# Nanobody edits against a Trifolium cytochrome P450

Target, cytochrome P450 from Trifolium (possibly one domain): MKILSWNIRGLGGLEKRKAVSRLVGDKHPFILCLQETKMQVCDASLCSAIWGCSSYDFSYLSSVGASGGLLTIWDSSEVEVWASTSREHVLWCHGRFIKSGEHFYLANVYAPCDLCAK

Starting nanobody, numbered sequentially along the chain: QVQLQESGGGLVQAGGSLRLSCAASGITISGNYLAWYRQTPGKQRERIAIIKIGGGTEYVDSVKGRFTISRDDAKNTMYLQMNSLIPEDTAVYYCNLKNTEGGERYNFWGRGTQVTVSS

Modelled complex:
Amino acid sequence: MKILSWNIRGLGGLEKRKAVSRLVGDKHPFILCLQETKMQVCDASLCSAIWGCSSYDFSYLSSVGASGGLLTIWDSSEVEVWASTSREHVLWCHGRFIKSGEHFYLANVYAPCDLCAK
Amino acid sequence: QVQLQESGGGLVQAGGSLRLSCAASGITISGNYLAWYRQTPGKQRERIAIIKIGGGTEYVDSVKGRFTISRDDAKNTMYLQMNSLIPEDTAVYYCNLKNTEGGERYNFWGRGTQVTVSS
Repeated sequence: MKILSWNIRGLGGLEKRKAVSRLVGDKHPFILCLQETKMQVCDASLCSAIWGCSSYDFSYLSSVGASGGLLTIWDSSEVEVWASTSREHVLWCHGRFIKSGEHFYLANVYAPCDLCAK
Repeated sequence: QVQLQESGGGLVQAGGSLRLSCAASGITISGNYLAWYRQTPGKQRERIAIIKIGGGTEYVDSVKGRFTISRDDAKNTMYLQMNSLIPEDTAVYYCNLKNTEGGERYNFWGRGTQVTVSS
């Protein structure tokens, strides 16, 4: 079981999406957490491009302008997520690992630099 | 209090259609794994359709192509469109929502709505 986290710093460009796709192909994570996506919308097309042809599901938190954004993608054949909610800078998922039946809570978190710039 | 209320059940002839609704109160359905189940007397409750967090849907083989699960987050309501109904679809239909706090003890269920398909 692998849970990977990566502060991607922009997911709008093709090169970053390819890099994430290679990581998924090399490591085969159960869950991938990306921070600073800078995407207002993450849709199935984006997720398919980075996760590939395996089963997946996902949840995201929109960026505010060009700042922030969170994306959590998981292998839906290994993980069943029942709920995903967000607040300010945290994207929560609650679910179970299918083989073991163990329940989990997972937080995808980032700290915005704009607090320091104000 | 979280409450789920199914509606739209009833008697329909084989080949007909029904749309079931499940209105939620006390919890928002967005960001939650949503499902429809059905149960015939003497059998275990069967999960027949789900909406995953990212919006993808899955169905058991017996309803695939005939049933469509959907949601309207603005109305806080989940739907099951049932087409090409057959007598074997006769059952009590339940909506199901898991919340952010819960294991199986925090599964929320509706009271169910009867669907009867006559030949």

All structures and binding outcomes here are model predictions rather than measurements.

## The CDR2 and CDR3 loops

The first candidate, G55N+T100V+E101K, edits the binder's CDR2 at 55 and CDR3 at 100 and 101. The old residues have no assignable contacts, because the starting design has no reliable pose on the target. Per the model, binding moves downward from the start. The variant is also unplaced, so contacts cannot explain the decline, and the starting design is kept.

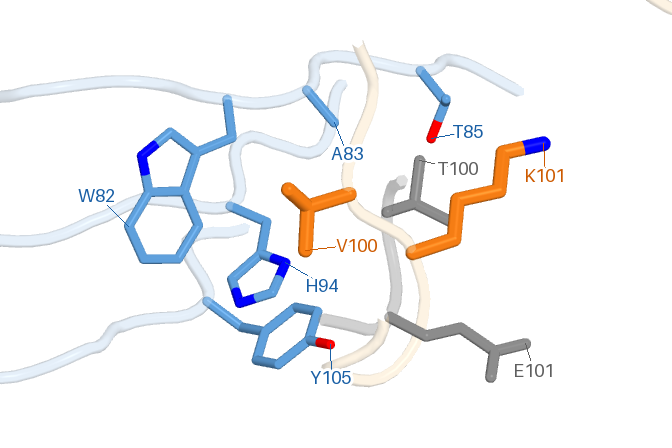
T100V and E101K, with old side chains in gray, new ones in orange and target residues, including W82, H94 and Y105, in blue. Each close-up shows one of several predicted models, with close polar atoms joined by dashes; the text counts only contacts that most of the models share.

T100P changes the same CDR3 threonine alone. The complex is predicted to bind far more tightly than the starting one. A pose emerges in which the backbone of P100 hydrogen-bonds to target H94. Proline restricts the backbone and may hold the loop in a shape that suits this surface. This becomes the best design so far.

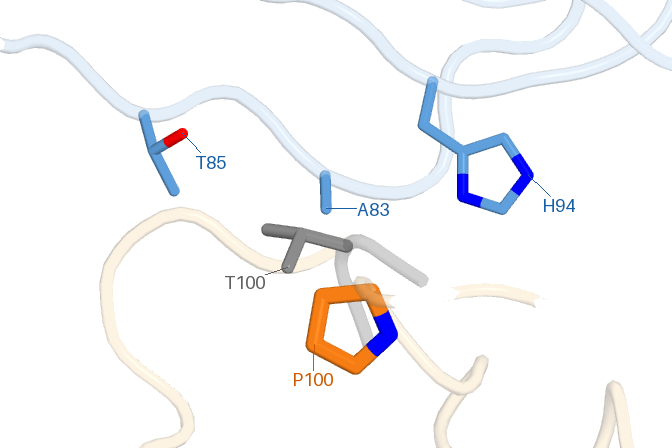
T100P with target A83, T85 and H94.

G56N replaces a CDR2 glycine that has no persistent target contact. The model's call is that binding is down. N56 only grazes target A44 and Y56, perhaps too little to repay the loss of glycine's flexibility in this design. The edit is dropped.

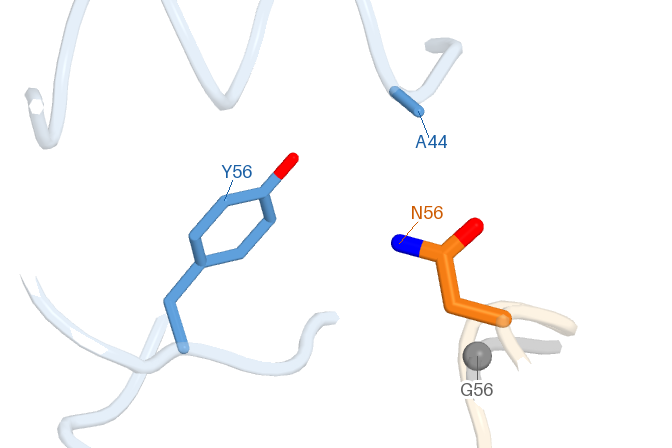
G56N with target A44 and Y56.

## Around the target's E80 to S84 strand

Y33A+K98P+N99G edits CDR1 and CDR3 together. Binder Y33 hydrogen-bonds to target E80, packs against E80, V81 and W82, and pairs backbone to backbone with W82. Binder K98 rests on W82, and N99 brushes target H94. The predicted effect on binding is favorable.

A33 keeps only the backbone pairing, P98 and G99 lightly touch W82, and P100 now packs against it. The binder loses its R47 salt bridge to E80, the P100 hydrogen bond to H94, and Y106 packing on target H103. A reshaped CDR3 may fit around the tryptophan well enough to outweigh these losses, though no edit can be credited individually. All three are carried forward.

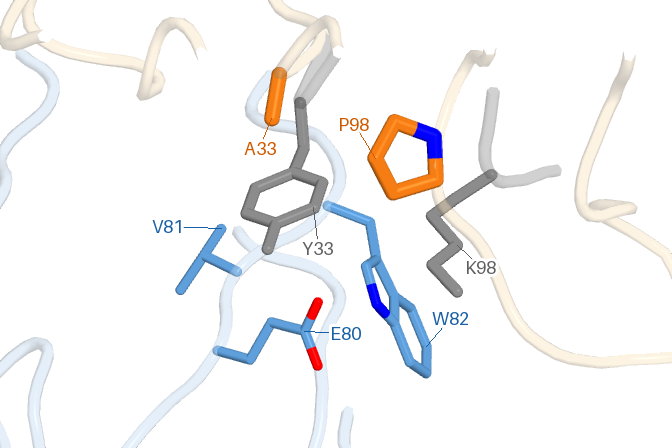
Y33A and K98P with target E80, V81 and W82.

G56N is tried on this new background, where G56 still lacks a lasting contact. Predicted recognition of the target is about equal to that of the best design so far. N56 hydrogen-bonds to the backbone of target Y56, binder K52 gains a hydrogen bond to target S76, and binder I53 trades packing on target S59 for S84. These gains may offset the cost seen earlier, suggesting that the edit's effect depends on its background. G56 stays.

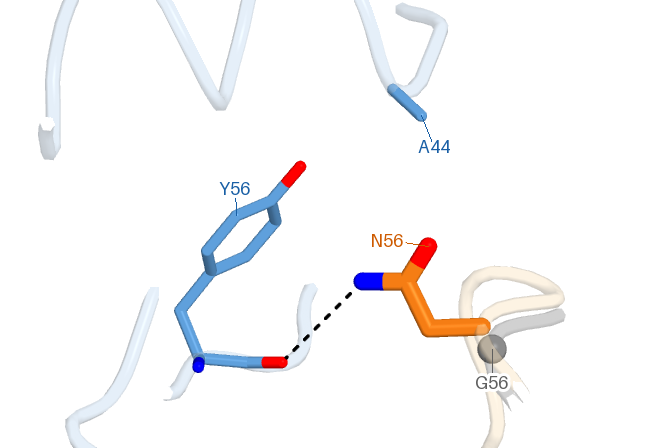
G56N on the updated binder, with target A44 and Y56.

R105K exchanges one positive side chain for another at a CDR3 position with no stable target contact. In simulations, the variant is predicted to bind about as favorably as the best design so far. K105 likewise finds no regular partner, consistent with a conservative swap that changes little. R105 is retained.

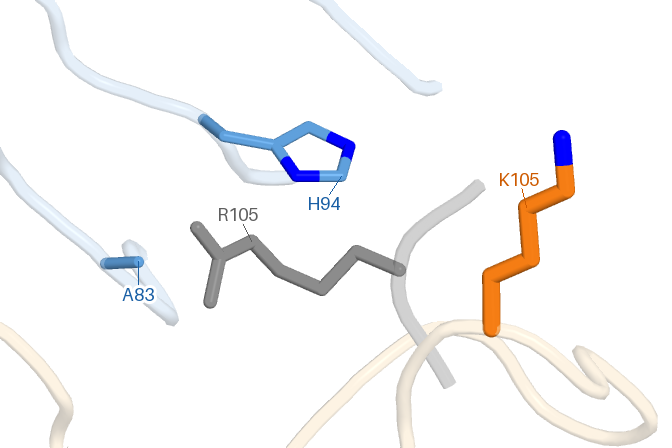
R105K with target A83 and H94.

G31H adds a side chain in CDR1, where G31 pairs backbone to backbone with target S84. Per the model, binding moves neither up nor down to any clear degree. H31 preserves the pairing and packs on target T85. The backbone bond, which needs no particular side chain, probably matters more than the added packing. The edit is not adopted.

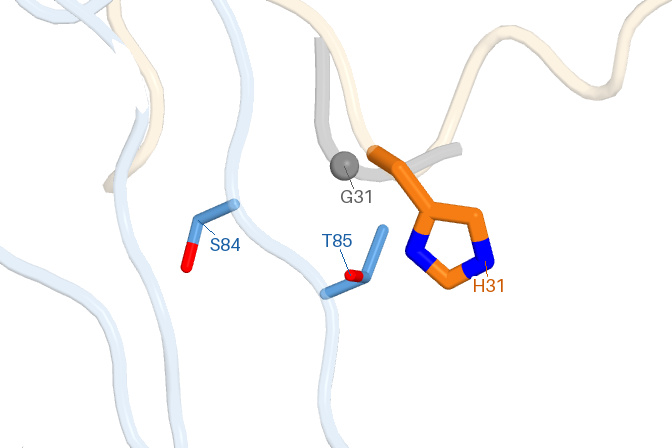
G31H with target S84 and T85.

## The glycines facing the target's strands

G31S+G54R+G99E replaces a glycine in each CDR. G31 pairs with target S84, the backbone of G54 hydrogen-bonds to target D57 and to the backbone of F58, and G99 skims W82. The complex is expected to bind far less tightly than that of the best design so far. No dependable pose remains. Arginine might disturb the close backbone approach at 54, but the three edits cannot be separated, and none is kept.

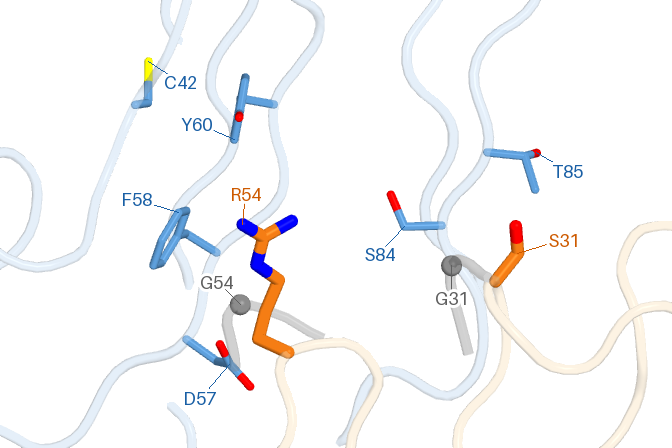
G54R and G31S with target residues including D57, F58, S84 and T85.

G55E changes the next CDR2 glycine, which makes only glancing contact with target D57. The computed call is that binding is sharply down. E55 packs against target D43, A44 and F58 and hydrogen-bonds to the A44 backbone, so extra contacts alone do not make a better design. A carboxylate near D43 and D57 may be repelled, or the turn may need glycine. G55 stays.

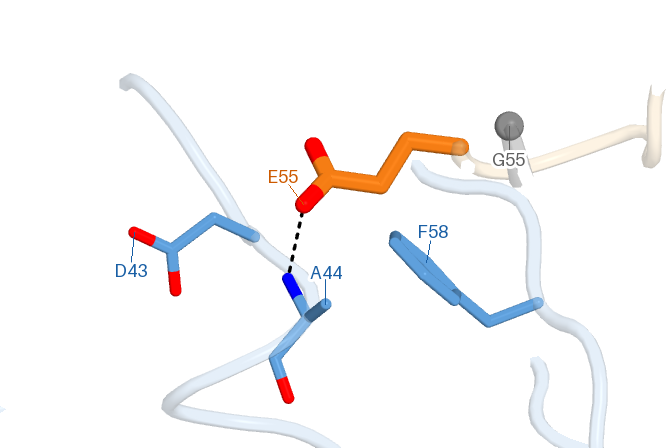
G55E with target D43, A44 and F58.

G31W+A33G+G99R alters the CDR1 residues whose backbones pair with target S84 and W82, along with the CDR3 glycine that lightly meets W82. The modelled effect is strongly unfavorable. The binder can no longer be placed with confidence. Added bulk at 31 or 99, or a looser backbone at 33, could each contribute, and the set is discarded.

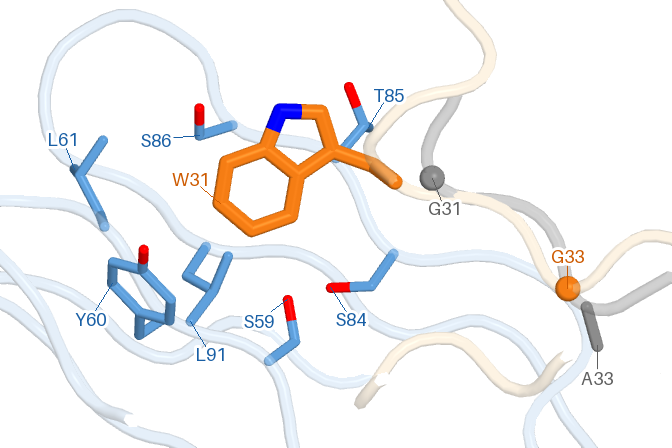
G31W and A33G with target residues including S84, T85, S86 and L91.

## CDR3 and the neighboring CDR2 contacts

Y106R replaces a CDR3 tyrosine that no longer has a steady contact with the target. Predicted recognition is improved over the best design so far. R106 has no steady contact either, so direct interactions do not explain the gain; an effect on loop shape or overall charge is possible. The edit is carried forward.

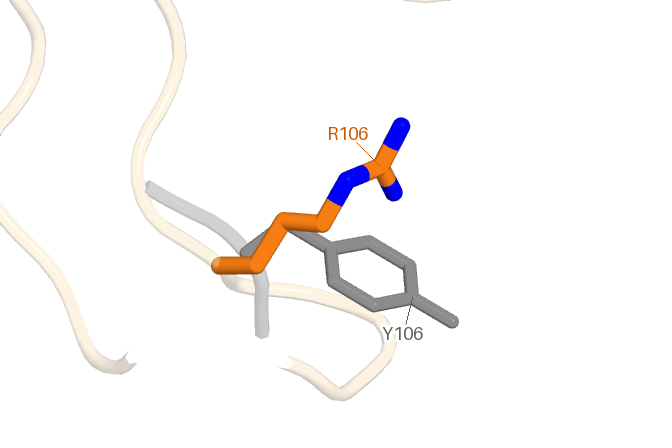
Y106R, with no target residue close enough to be drawn.

P98F puts an aromatic ring in place of the CDR3 proline that grazes target E80 and W82. In simulations, the variant is expected to bind far less favorably than the best design so far. It has no well-defined pose. The proline may matter more for shaping the loop than for its slight contacts, or phenylalanine may be too large here. P98 is retained.

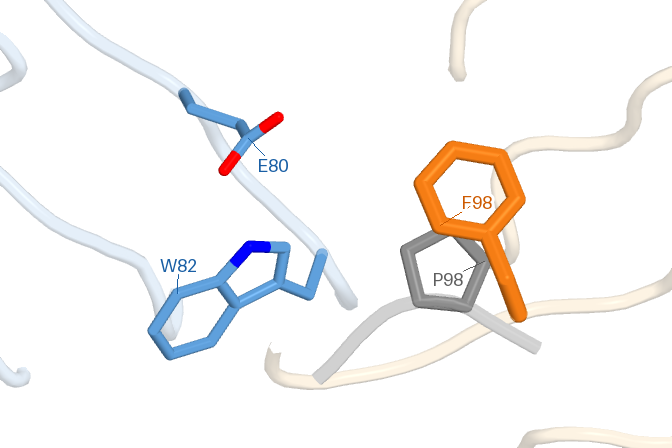
P98F with target E80 and W82.

K52F replaces the CDR2 lysine that hydrogen-bonds to the backbone of target Y56 and lies against D57. Per the model, binding moves steeply downward. F52 packs on target D57 and S76 but cannot form the hydrogen bond. It also removes a positive charge beside an aspartate, so this polar patch probably suits lysine better than a nonpolar ring. K52 stays.

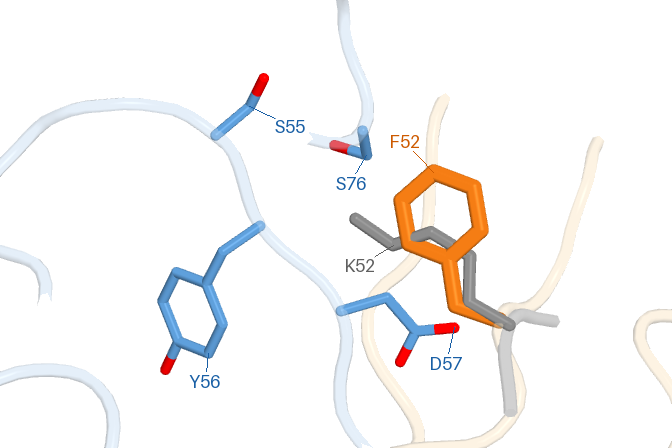
K52F with target S55, Y56, D57 and S76.

G99M+P100V+R105W makes three CDR3 edits. In the best design so far, G99 brushes target W82, P100 packs against W82, H94 and H103, and R105 lightly touches W82, A83 and H94. The complex is predicted to bind far less tightly.

M99 has no lasting contact, V100 packs on target H94 and Y105, and W105 takes over the packing on W82 and H103. Binder R47 regains its salt bridge to target E80, and binder I53 and P98 pack on W82. These additions apparently fail to make up for altering the proline and glycine segment, although the cause is not isolated. The set is dropped.

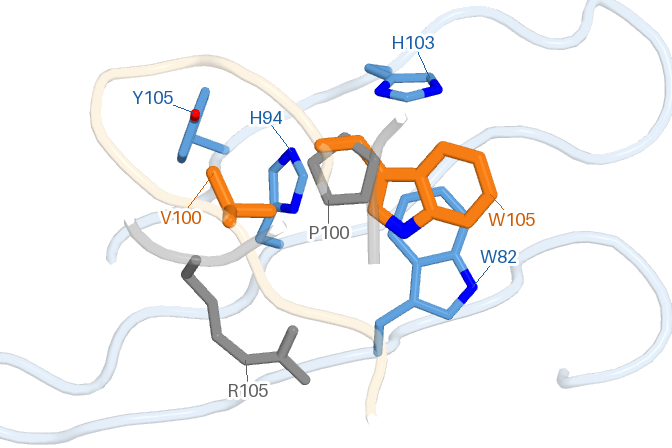
P100V and R105W with target W82, H94, H103 and Y105, the old binder laid onto the new pose.

## Across the three loops

G31F+I53R+P100I touches every CDR. G31 pairs with target S84, and P100 sits against W82, H94 and H103. Binder I53 hydrogen-bonds through its backbone to target D57 and packs on S59, W74 and A83. The model's call is that binding is far down. No reliable pose is found. Putting a charge into the largely nonpolar site of I53 and removing the proline are both plausible causes. None of the edits is kept.

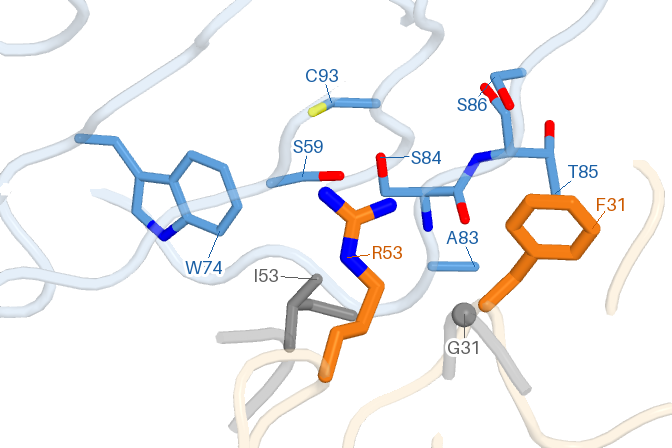
I53R and G31F with target residues including S59, W74, A83 and S84, the variant laid onto the earlier design's pose.

G31N+N32S+G54F changes G31, paired with target S84; N32, in light contact with W82 and A83; and G54, whose backbone bonds to D57 and F58. The predicted effect is strongly unfavorable.

N31 keeps its pairing and packs on target S84 and T85, while S32 hydrogen-bonds to the W82 backbone. The binder also gains the R47 salt bridge to E80 and P98 packing on W82. However, F54 packs on target F58, S59 and Y60 without the glycine's backbone bonds, and binder I53 loses its bond to D57 and its packing on W74. Disruption of CDR2 is the likeliest explanation, though G54F is not tested alone. The set is discarded.

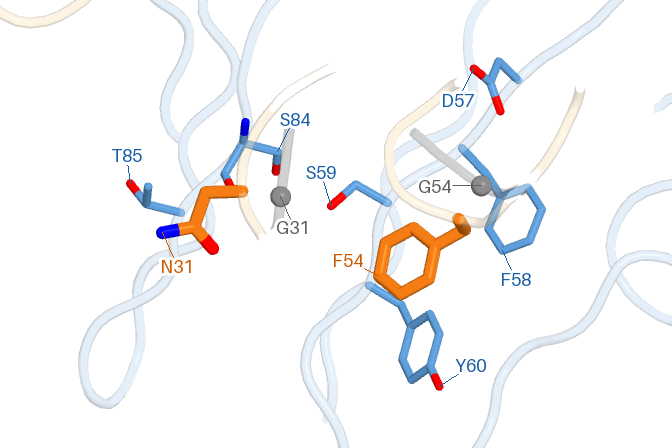
G31N and G54F with target D57, F58, S59, Y60, S84 and T85.

P98D+G99D+R105H replaces three CDR3 residues that each skim target W82, with P98 also near E80 and R105 near A83 and H94. Modelled recognition is far poorer than in the best design so far. The pose becomes uncertain. The aspartates may be repelled by E80 or may change the loop's shape, and the edits are not adopted.

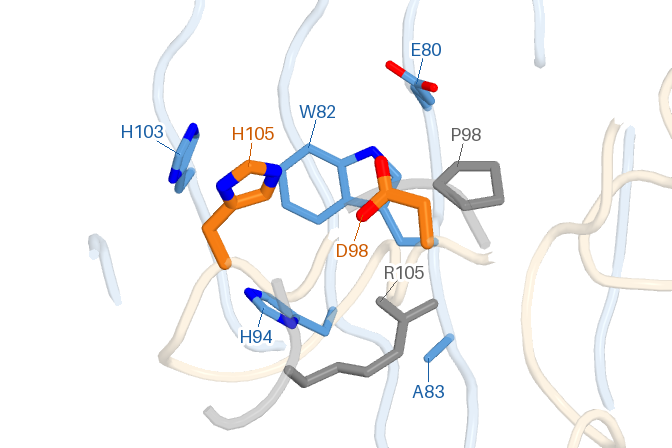
R105H and P98D with target E80, W82, A83, H94 and H103, the variant laid onto the earlier design's pose.

R105L changes only the arginine that grazes target W82, A83 and H94. In simulations, the variant is predicted to bind less favorably than the best design so far. L105 merely brushes the target's Y105. Since lysine was tolerated on an earlier background, a long, positive side chain may be preferred here. R105 stays.

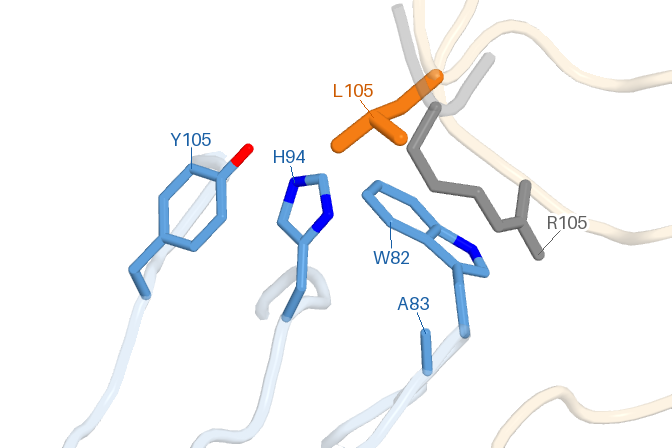
R105L with target W82, A83, H94 and Y105.

A33M+K52N+P100M edits the alanine paired with target W82, the lysine contacting Y56 and D57, and the proline packed on W82, H94 and H103. Per the model, binding moves far downward, and the pose shifts. M33 keeps its pairing and adds packing on E80 and W82. N52 still meets D57 but loses the bond to Y56, M100 has no persistent contact, and binder G54 no longer pairs with target F58. Weakening CDR2 and CDR3 together probably outweighs the CDR1 packing, and the set is dropped.

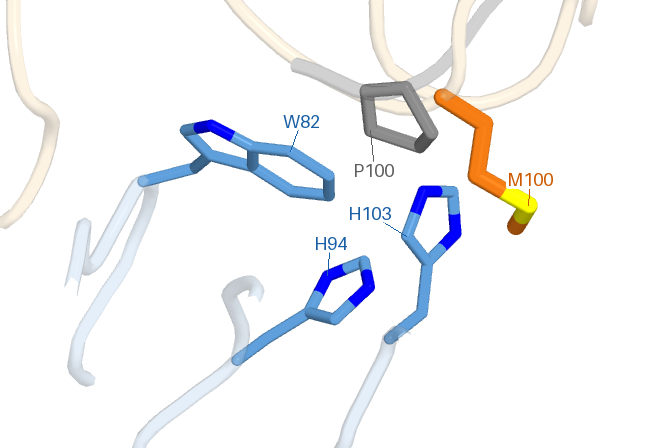
P100M with target W82, H94 and H103.

## The complete interface

The best design overall carries Y33A+K98P+N99G+T100P+Y106R. It has a confidently modelled interface and is predicted to bind far better than the start.

Final sequence: QVQLQESGGGLVQAGGSLRLSCAASGITISGNALAWYRQTPGKQRERIAIIKIGGGTEYVDSVKGRFTISRDDAKNTMYLQMNSLIPEDTAVYYCNLPGPEGGERRNFWGRGTQVTVSS

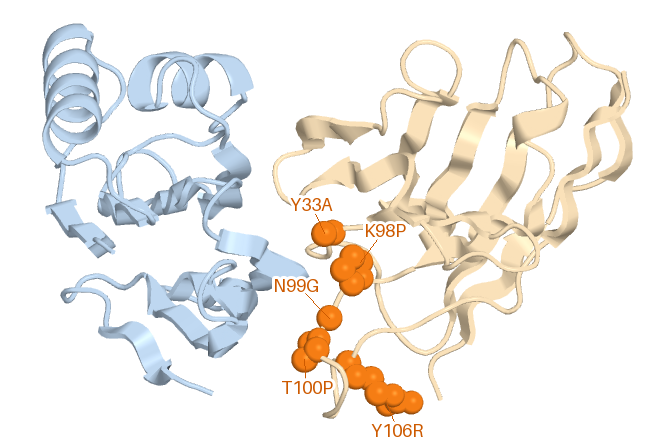
The final complex, with the target in pale blue, the binder in pale orange and side chains that differ from the start as orange spheres.

The predictions favor a binder that meets this target's strands through backbone hydrogen bonds. In CDR1, positions 31 and 33 pair with target S84 and W82; glycine and alanine suffice, and histidine is tolerated at 31. In CDR2, they favor lysine at 52 beside target Y56 and D57, nonpolar I53 against S59, W74 and A83, and glycine at 54 for close approach to D57 and F58. The evidence for 53 and 54 comes from contacts and combined edits only. In CDR3, they favor proline at 100 against target W82, H94 and H103, preceded by P98 and G99, with positive side chains at 105 and 106 despite little direct contact.

The predictions argue against phenylalanine at 52 or 98, glutamate at 55 and leucine at 105, and every combination that removes P100 or G99 fares much worse. Above all, they disfavor gaining side-chain contacts at the expense of backbone pairing or the residues likely to shape the loops.